Design review: a minibinder for a Holdemania PTS EIIB domain

A histidine sits in a loop at one side of this site, just ahead of a helix bearing a phenylalanine. A second, largely hydrophobic helix runs alongside and leads into a loop with basic residues. The target is a PTS EIIB type-4 domain-containing protein from Holdemania, possibly just one domain of it. Every structure and outcome here is a computed view of the interface, and none is a lab measurement.

Target sequence: MIKLLRVDDRLIHGAVAFSWTKQLSISLIILANDKIAKDDFQIMTLDIAKPRGTKLICANVVDSIEEIKKHLTDSVNVMIVTNNILDAANILEEVPEIKSLNLGGLRKKDDTVENLIGAIAVSRADIDICNGLVNKGYEVELRLIPDGKKTYFKDYKL

The starting binder, 65 residues long: SYDYKNPRIRREIGEEIIKNLREKEKEFLEDVRRKGAKGKRTKKEVKVYKQAVKDHTAEAELMIQ

Co-folded model of the target and the binder:
Amino acid sequence: MIKLLRVDDRLIHGAVAFSWTKQLSISLIILANDKIAKDDFQIMTLDIAKPRGTKLICANVVDSIEEIKKHLTDSVNVMIVTNNILDAANILEEVPEIKSLNLGGLRKKDDTVENLIGAIAVSRADIDICNGLVNKGYEVELRLIPDGKKTYFKDYKL
Amino acid sequence: SYDYKNPRIRREIGEEIIKNLREKEKEFLEDVRRKGAKGKRTKKEVKVYKQAVKDHTAEAELMIQ
């Protein structure tokens, strides 16, 4: 089952990955990224932070969508991670069974126009994508860790 | 759900993460030593990997604090 689609510009990092994995009983992490999928050494450095007893698959976005579809109805609990909102939105478009997007972490960049809670900095393009998702009926929620109450993107009225 | 406001829970998670990082680094360094020049890993890549372990460890230590 697909348990989480998360945007985190640090991808997989210790306490955050561990807490989500434990809370959601994750056995498979799919890291969807076109550049990282080609870099076996970077995959190895990200695997350091992978919780023990979980599997990590790093693939480009297209191949990640194929892997996601294998687990829509089976007992393999999947967390999907991207490092940007656009890739997550593309996954949502191709996998309509996923109804919720977690914004976990996005550090400030030169094109940041709003700083939201939980260290989530968004550009105008990010806002437009997230507003489009909300208008289509998707949940867009902000949480660093699973024990926090959901903060909804729509409540920012951006 | 986990209560991350509880110092005991934060410590247990942080300590488990740090233990796993140490085991991963030990396995990596033993593999590099065993394979020597025949292995795929350069000295620069070993240095980068050790730095990645340090960075992940520092983050886990914030959980303990």

The binder meets the target with an N-terminal loop and two helices. Its first helix runs past the target's F18, I48 and R52, and its second runs from the target's F41 to H13. Swaps and positions always refer to the binder, and each round is compared with the running best, initially the starting design.

Round 1 swaps E to Q at position 16 and R to F at position 41. The glutamate rests on the target's F18, while the arginine pairs with the target's D40 and lies against its F41. So modified, the binder is predicted to bind less readily. The glutamine still reaches F18, and the new ring meets the target's F41 and M44, but the salt bridge is gone. That loss may be the cost, though the swaps cannot be separated.

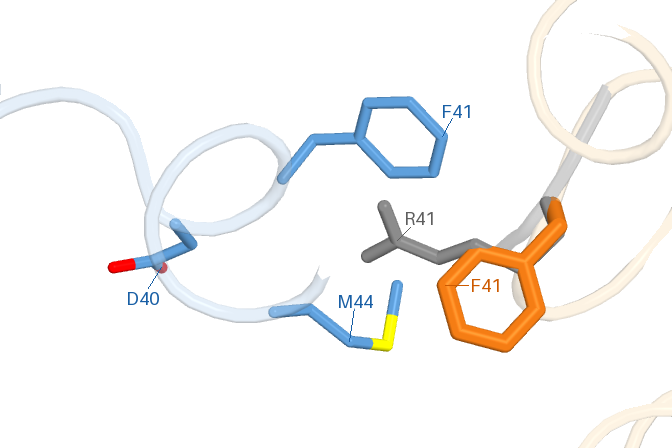
R to F at position 41 near the target's D40, F41 and M44, with the old side chain gray, the new one orange and target residues blue. Throughout, dashed lines are the polar contacts of just the one model drawn; the text follows the consensus of the predictions, so the two can differ.

Round 2 swaps R to V at position 41, the partner of the target's D40, and Y to K at position 49, which covers the target's F41 and I48. The modelled interaction suffers. Valine makes no lasting contact, and lysine lies along the target's M44 and I48. Losing a charge pair and putting a charge on a hydrophobic patch could each contribute.

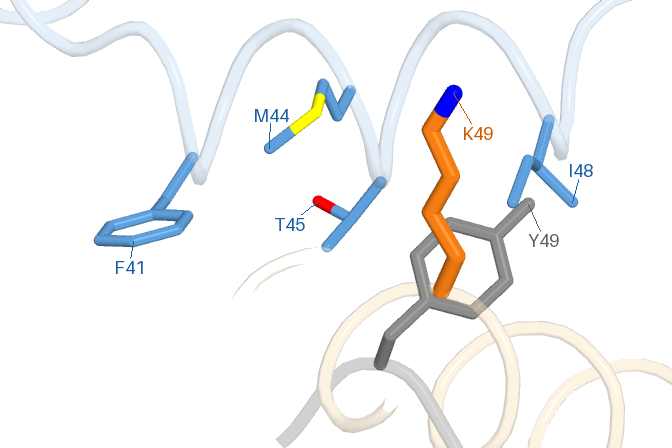
Y to K at position 49, with the target's F41, M44, T45 and I48.

Round 3 swaps E to Q at position 59. This glutamate forms a salt bridge with the target's R10, packs against and hydrogen-bonds to its H13, and accepts a hydrogen bond from its G14 backbone. With glutamine here, the target is expected to be held more weakly. Only the hydrogen bond to H13 survives. The side chains are nearly the same shape, so the negative charge is probably what this spot needs.

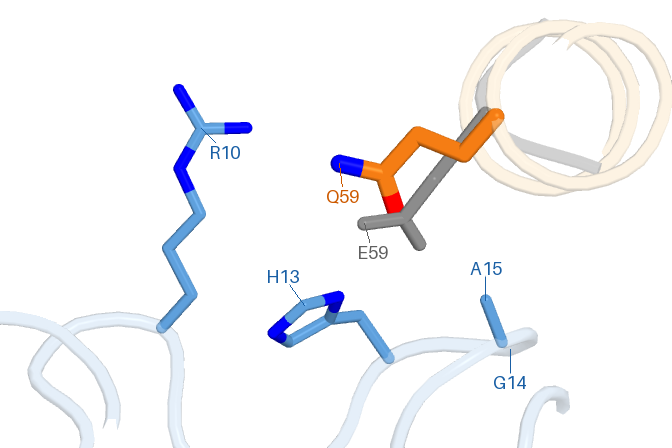
E to Q at position 59, with the target's R10, H13, G14 and A15.

Round 4 swaps E to D at position 16, which lies on the target's F18. The variant is predicted to grip about the same, and is not kept. The shorter aspartate only grazes the target's F18 and R52, suggesting that packing from this position adds little.

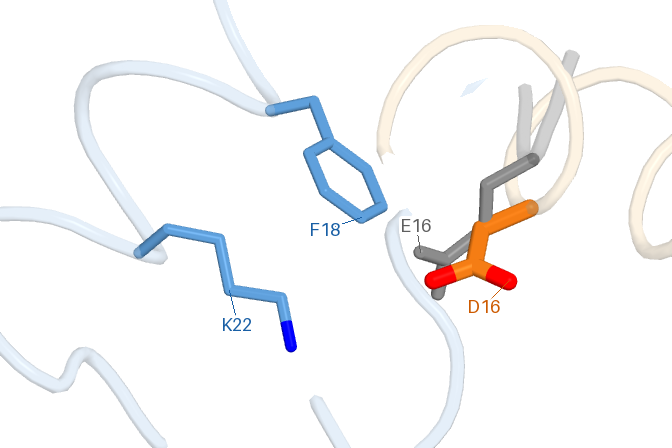
E to D at position 16, with the target's F18 and K22.

Round 5 swaps R to E at position 41, beside the target's D40 and F41. This seems to diminish predicted affinity. The glutamate finds no stable partner, and the binder's F28 and Y49 lose their packing on the target's M44 and F41, respectively. An acid is probably unwelcome near D40. Made alone, this swap also supports the idea that losing the arginine hurt in rounds 1 and 2.

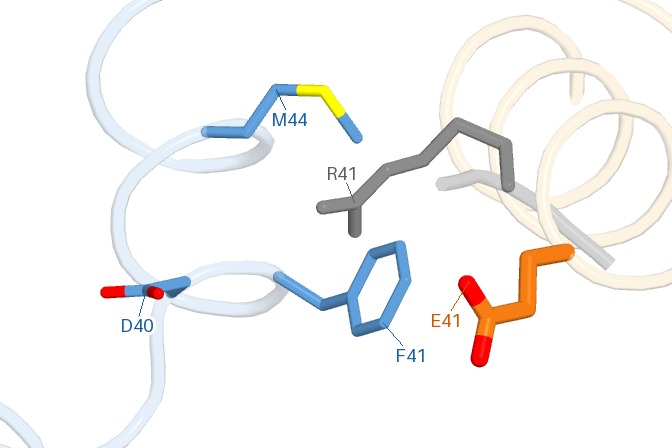
R to E at position 41, with the target's D40, F41 and M44.

Round 6 swaps E to Y at position 59, the residue engaging the target's R10, H13 and G14. The binder is now predicted to bind less readily. No reliable pose emerges, so there are no new contacts to read. Tyrosine, like glutamine, lacks the charge to pair with R10, and its bulk may also fit poorly.

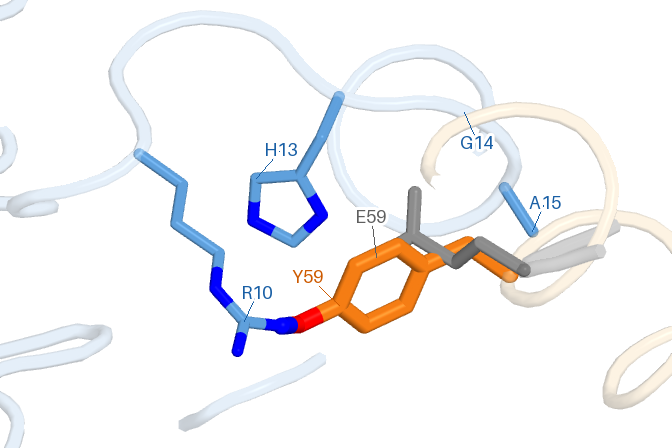
E to Y at position 59, with the target's R10, H13, G14 and A15.

Round 7 swaps I to V at position 13, which packs against the target's F18. The computed interaction is essentially unaffected, and isoleucine stays. Valine hardly reaches the ring, but the binder's E16 picks up a salt bridge to the target's K22, which may offset the loss.

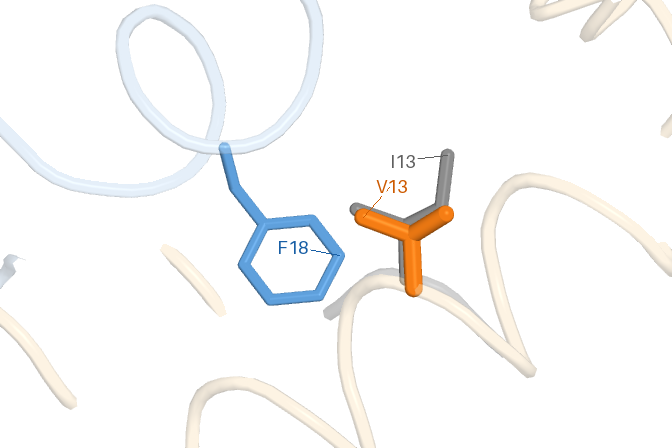
I to V at position 13, with the target's F18.

Round 8 swaps E to L at position 16, on the target's F18, and E to D at position 23, which pairs with the target's R52. If both are adopted, the target is expected to be held far more weakly. The model cannot place this variant with confidence. A shorter acid might miss R52, and leucine cannot pair with the nearby K22, but neither explanation is tested separately.

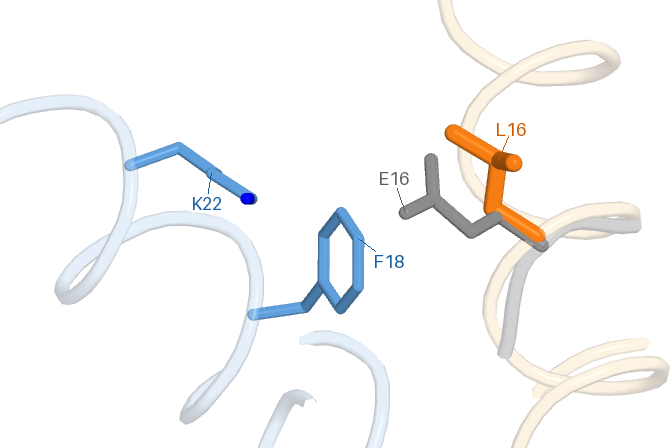
E to L at position 16, with the target's F18 and K22.

Round 9 swaps E to K at position 45, which lies on the target's F41, and M to L at position 63, which lies on its A15. With these, the binder is predicted to grip better, and it becomes the running best. The lysine spans the target's F41 and M44, and the leucine keeps A15. Elsewhere, the binder's K24 trades its salt bridge with the target's D47 for hydrogen bonds to the I48 and K50 backbone. Lysine offers a long hydrocarbon stem and may suit a helix carrying the acidic D40 and D47, but the credit belongs to the pair.

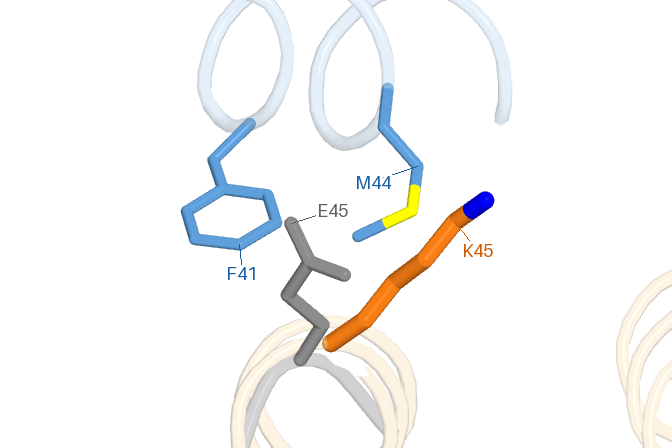
E to K at position 45, with the target's F41 and M44 and the old binder laid onto the new pose.

Round 10 swaps Y to M at position 49, which now sits on the target's M44 and I48. Predicted affinity seems to be left intact, and tyrosine is retained. Methionine covers the same residues, so hydrophobic bulk appears to serve here without a ring or hydroxyl.

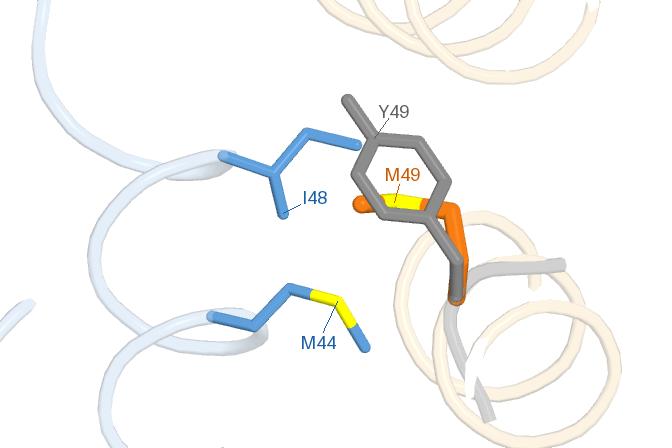
Y to M at position 49, with the target's M44 and I48.

Round 11 swaps I to L at position 17, against the target's G14, A15 and F18, and R to V at position 41, opposite its D40. The resulting binder is predicted to bind less readily. Leucine keeps the same neighbours, although the binder's I13 slips off F18, and valine again has no steady partner. The missing arginine is the likelier cause, given earlier rounds, but leucine is not cleared.

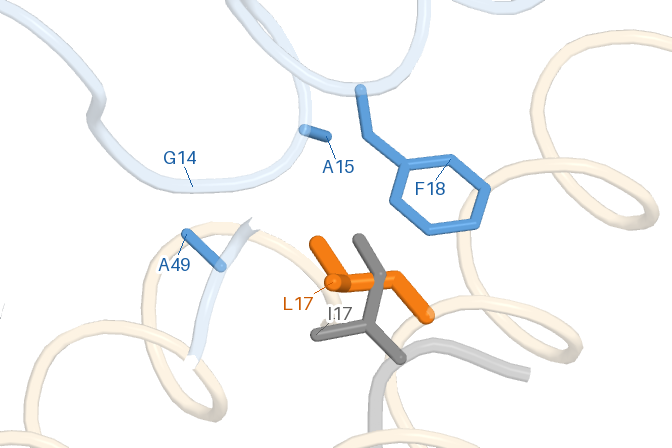
I to L at position 17, with the target's G14, A15, F18 and A49.

Round 12 swaps Y to F at position 4, in the loop that touches the target's I145. The modelled interaction is about unchanged, so the swap is dropped. Phenylalanine contacts the target's S19 and I145, and its backbone hydrogen-bonds to D147. The tyrosine hydroxyl looks dispensable.

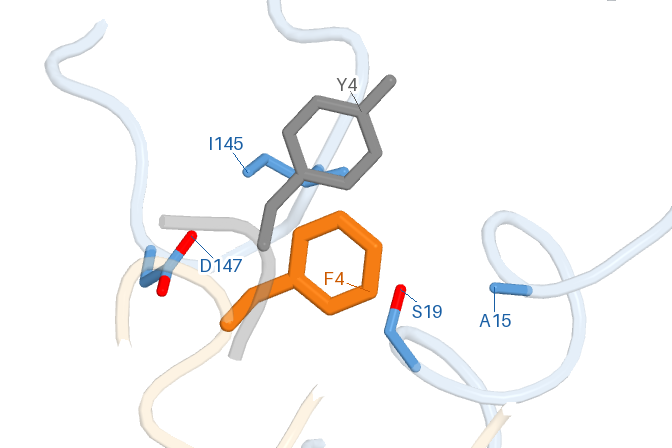
Y to F at position 4, with the target's A15, S19, I145 and D147.

Round 13 swaps S to H at position 1, which has no lasting contact with the target. With histidine, the target is expected to be held about as tightly, and serine remains. A hydrogen bond forms to the target's Q23, but at a presumably mobile, exposed chain end it may be worth little.

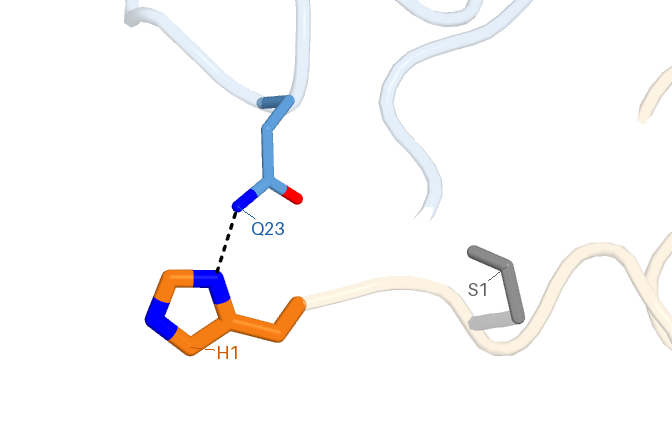
S to H at position 1, with the target's Q23 and the old binder laid onto the new pose.

Round 14 swaps I to L at position 13, now resting on the target's A15 and F18. This binder grips better in the prediction and becomes the running best. Leucine touches the same residues, so its contacts alone do not explain the gain. Nearby, the binder's N20 reaches the target's F18 and K50 backbone, and its E16 pairs with the target's K22. Leucine favors a helix more than isoleucine or valine does, and may seat this stretch better.

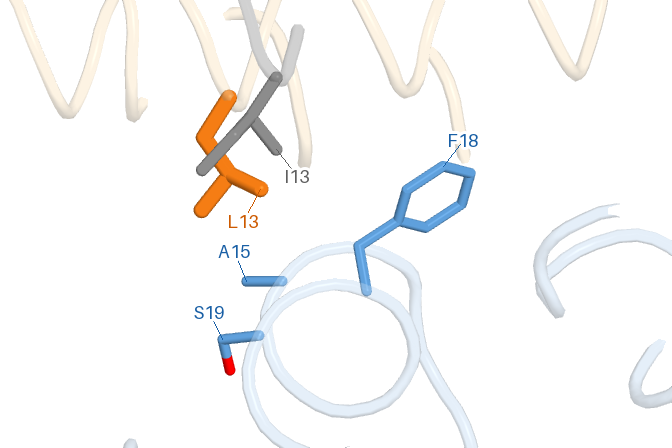
I to L at position 13, with the target's A15, F18 and S19.

Round 15 swaps I to Y at position 17, which packs against the target's G14 and F18. The swap appears to diminish predicted affinity sharply. Tyrosine adds contact with the target's A15 and A49, including a hydrogen bond to the A49 backbone. Yet the binder's N20, K24 and K45 lose contacts with the target's K50, I48 and F41, respectively. The ring is probably too large, and shifts the binder to make room.

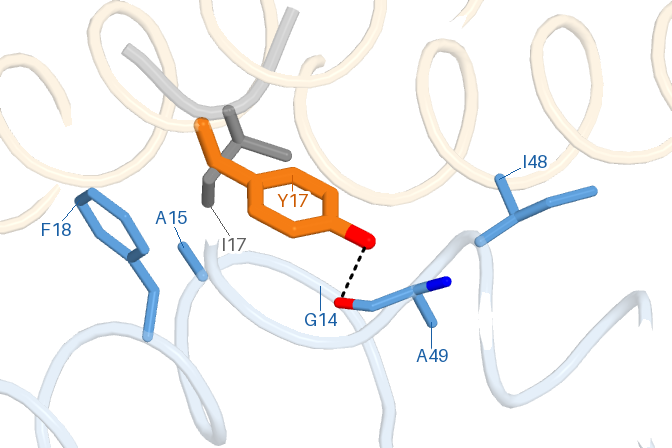
I to Y at position 17, with the target's G14, A15, F18, I48 and A49.

Round 16 swaps E to L at position 23, the partner of the target's R52, and H to R at position 56, which packs on the target's I48 and A49 and hydrogen-bonds to its T45 backbone. Carrying both, the binder is predicted to bind less readily. Leucine touches R52 without a salt bridge, arginine retains only A49, and the binder's E59 stops packing on the target's H13. Either swap could be responsible.

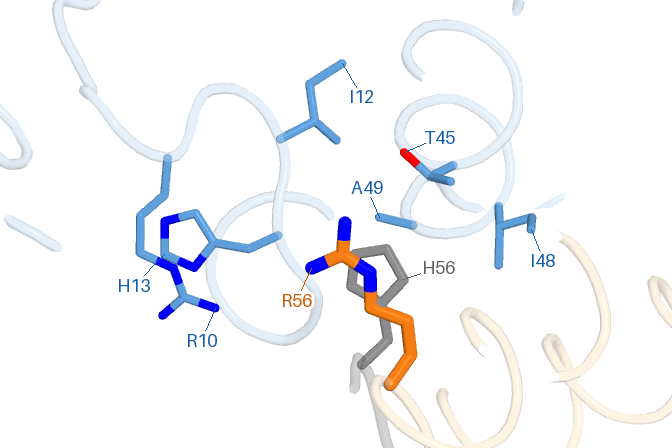
H to R at position 56, with the target's R10, I12, H13, T45, I48 and A49.

Round 17 swaps E to G at position 27, also paired with the target's R52, and Y to F at position 49, on its M44 and I48. The computed interaction suffers. Phenylalanine preserves the packing, while glycine has no steady contact. Since methionine was tolerated at position 49, suspicion falls on the glycine, which removes a salt bridge and may loosen the helix.

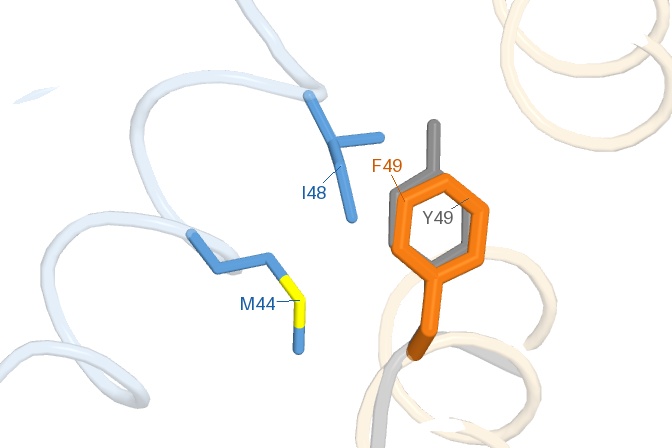
Y to F at position 49, with the target's M44 and I48.

Round 18 swaps Y to M at position 2, which only brushes the target's D147, and E to P at position 23, opposite its R52. With both in place, the target is expected to be held much more weakly. No trustworthy pose is found. Proline is the more plausible cause, since it removes the acid and disrupts helical backbone bonding, though it is not tested alone.

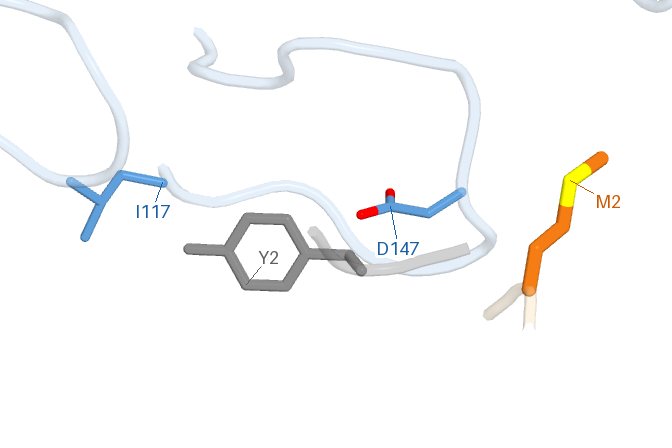
Y to M at position 2, with the target's I117 and D147 and the variant laid onto the earlier design's pose.

Round 19 swaps N to Q at position 20, which touches the target's F18 and hydrogen-bonds to its K50 backbone. With glutamine, the binder is predicted to grip better, and the swap is carried forward. The longer side chain packs on both F18 and R52 and moves its hydrogen bond to the R52 backbone, while the binder's E59 regains its bond to the target's G14. The extra reach probably spans this gap better, even though the binder's E16 loses the target's F18 and K22.

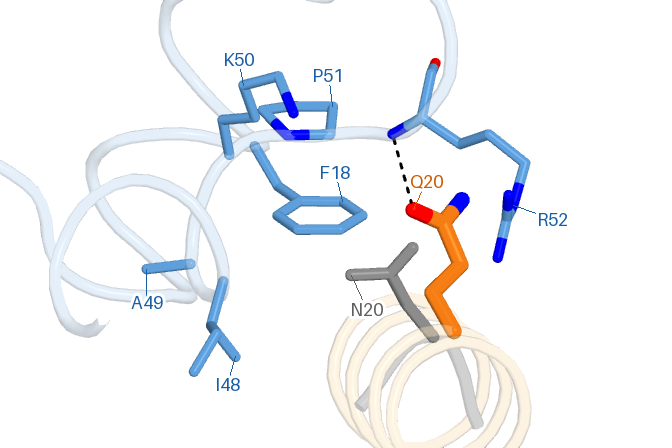
N to Q at position 20, with the target's F18, I48, A49, K50, P51 and R52.

That design is the overall best. It carries I to L at position 13, N to Q at position 20, E to K at position 45 and M to L at position 63. It is predicted to bind far better than the start, with a confidently modelled interface.

Final sequence: SYDYKNPRIRRELGEEIIKQLREKEKEFLEDVRRKGAKGKRTKKKVKVYKQAVKDHTAEAELLIQ

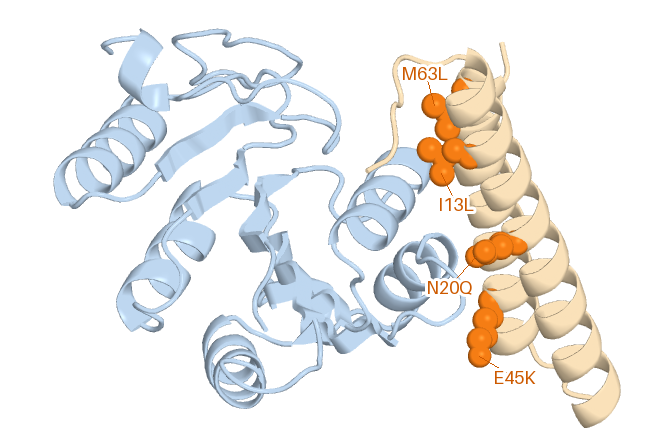
The whole final complex, with the target pale blue, the binder pale orange and the side chains that differ from the start as orange spheres.

The predictions favor a glutamate at position 59, facing the target's R10, H13 and G14. They also favor arginine at position 41, beside the target's D40 and F41, although the final model shows it packing on F41 without the salt bridge. Around the target's F18 they prefer leucine at position 13, a modest aliphatic residue such as isoleucine at 17, and glutamine at 20 reaching across to R52. The target's M44 and I48 suit a sizeable hydrophobic residue at position 49. Lysine at 45 and leucine at 63 are favored as a pair. Glutamates at 23 and 27, both facing R52, and histidine at 56 are worth keeping, though they were only changed alongside other swaps.

The models argue against removing the charge at position 59, reversing it at 41, or forcing a large ring into 17, and less directly against glycine or proline in the first helix. Small changes at positions 1 and 4, or a shorter acid at 16, make little predicted difference.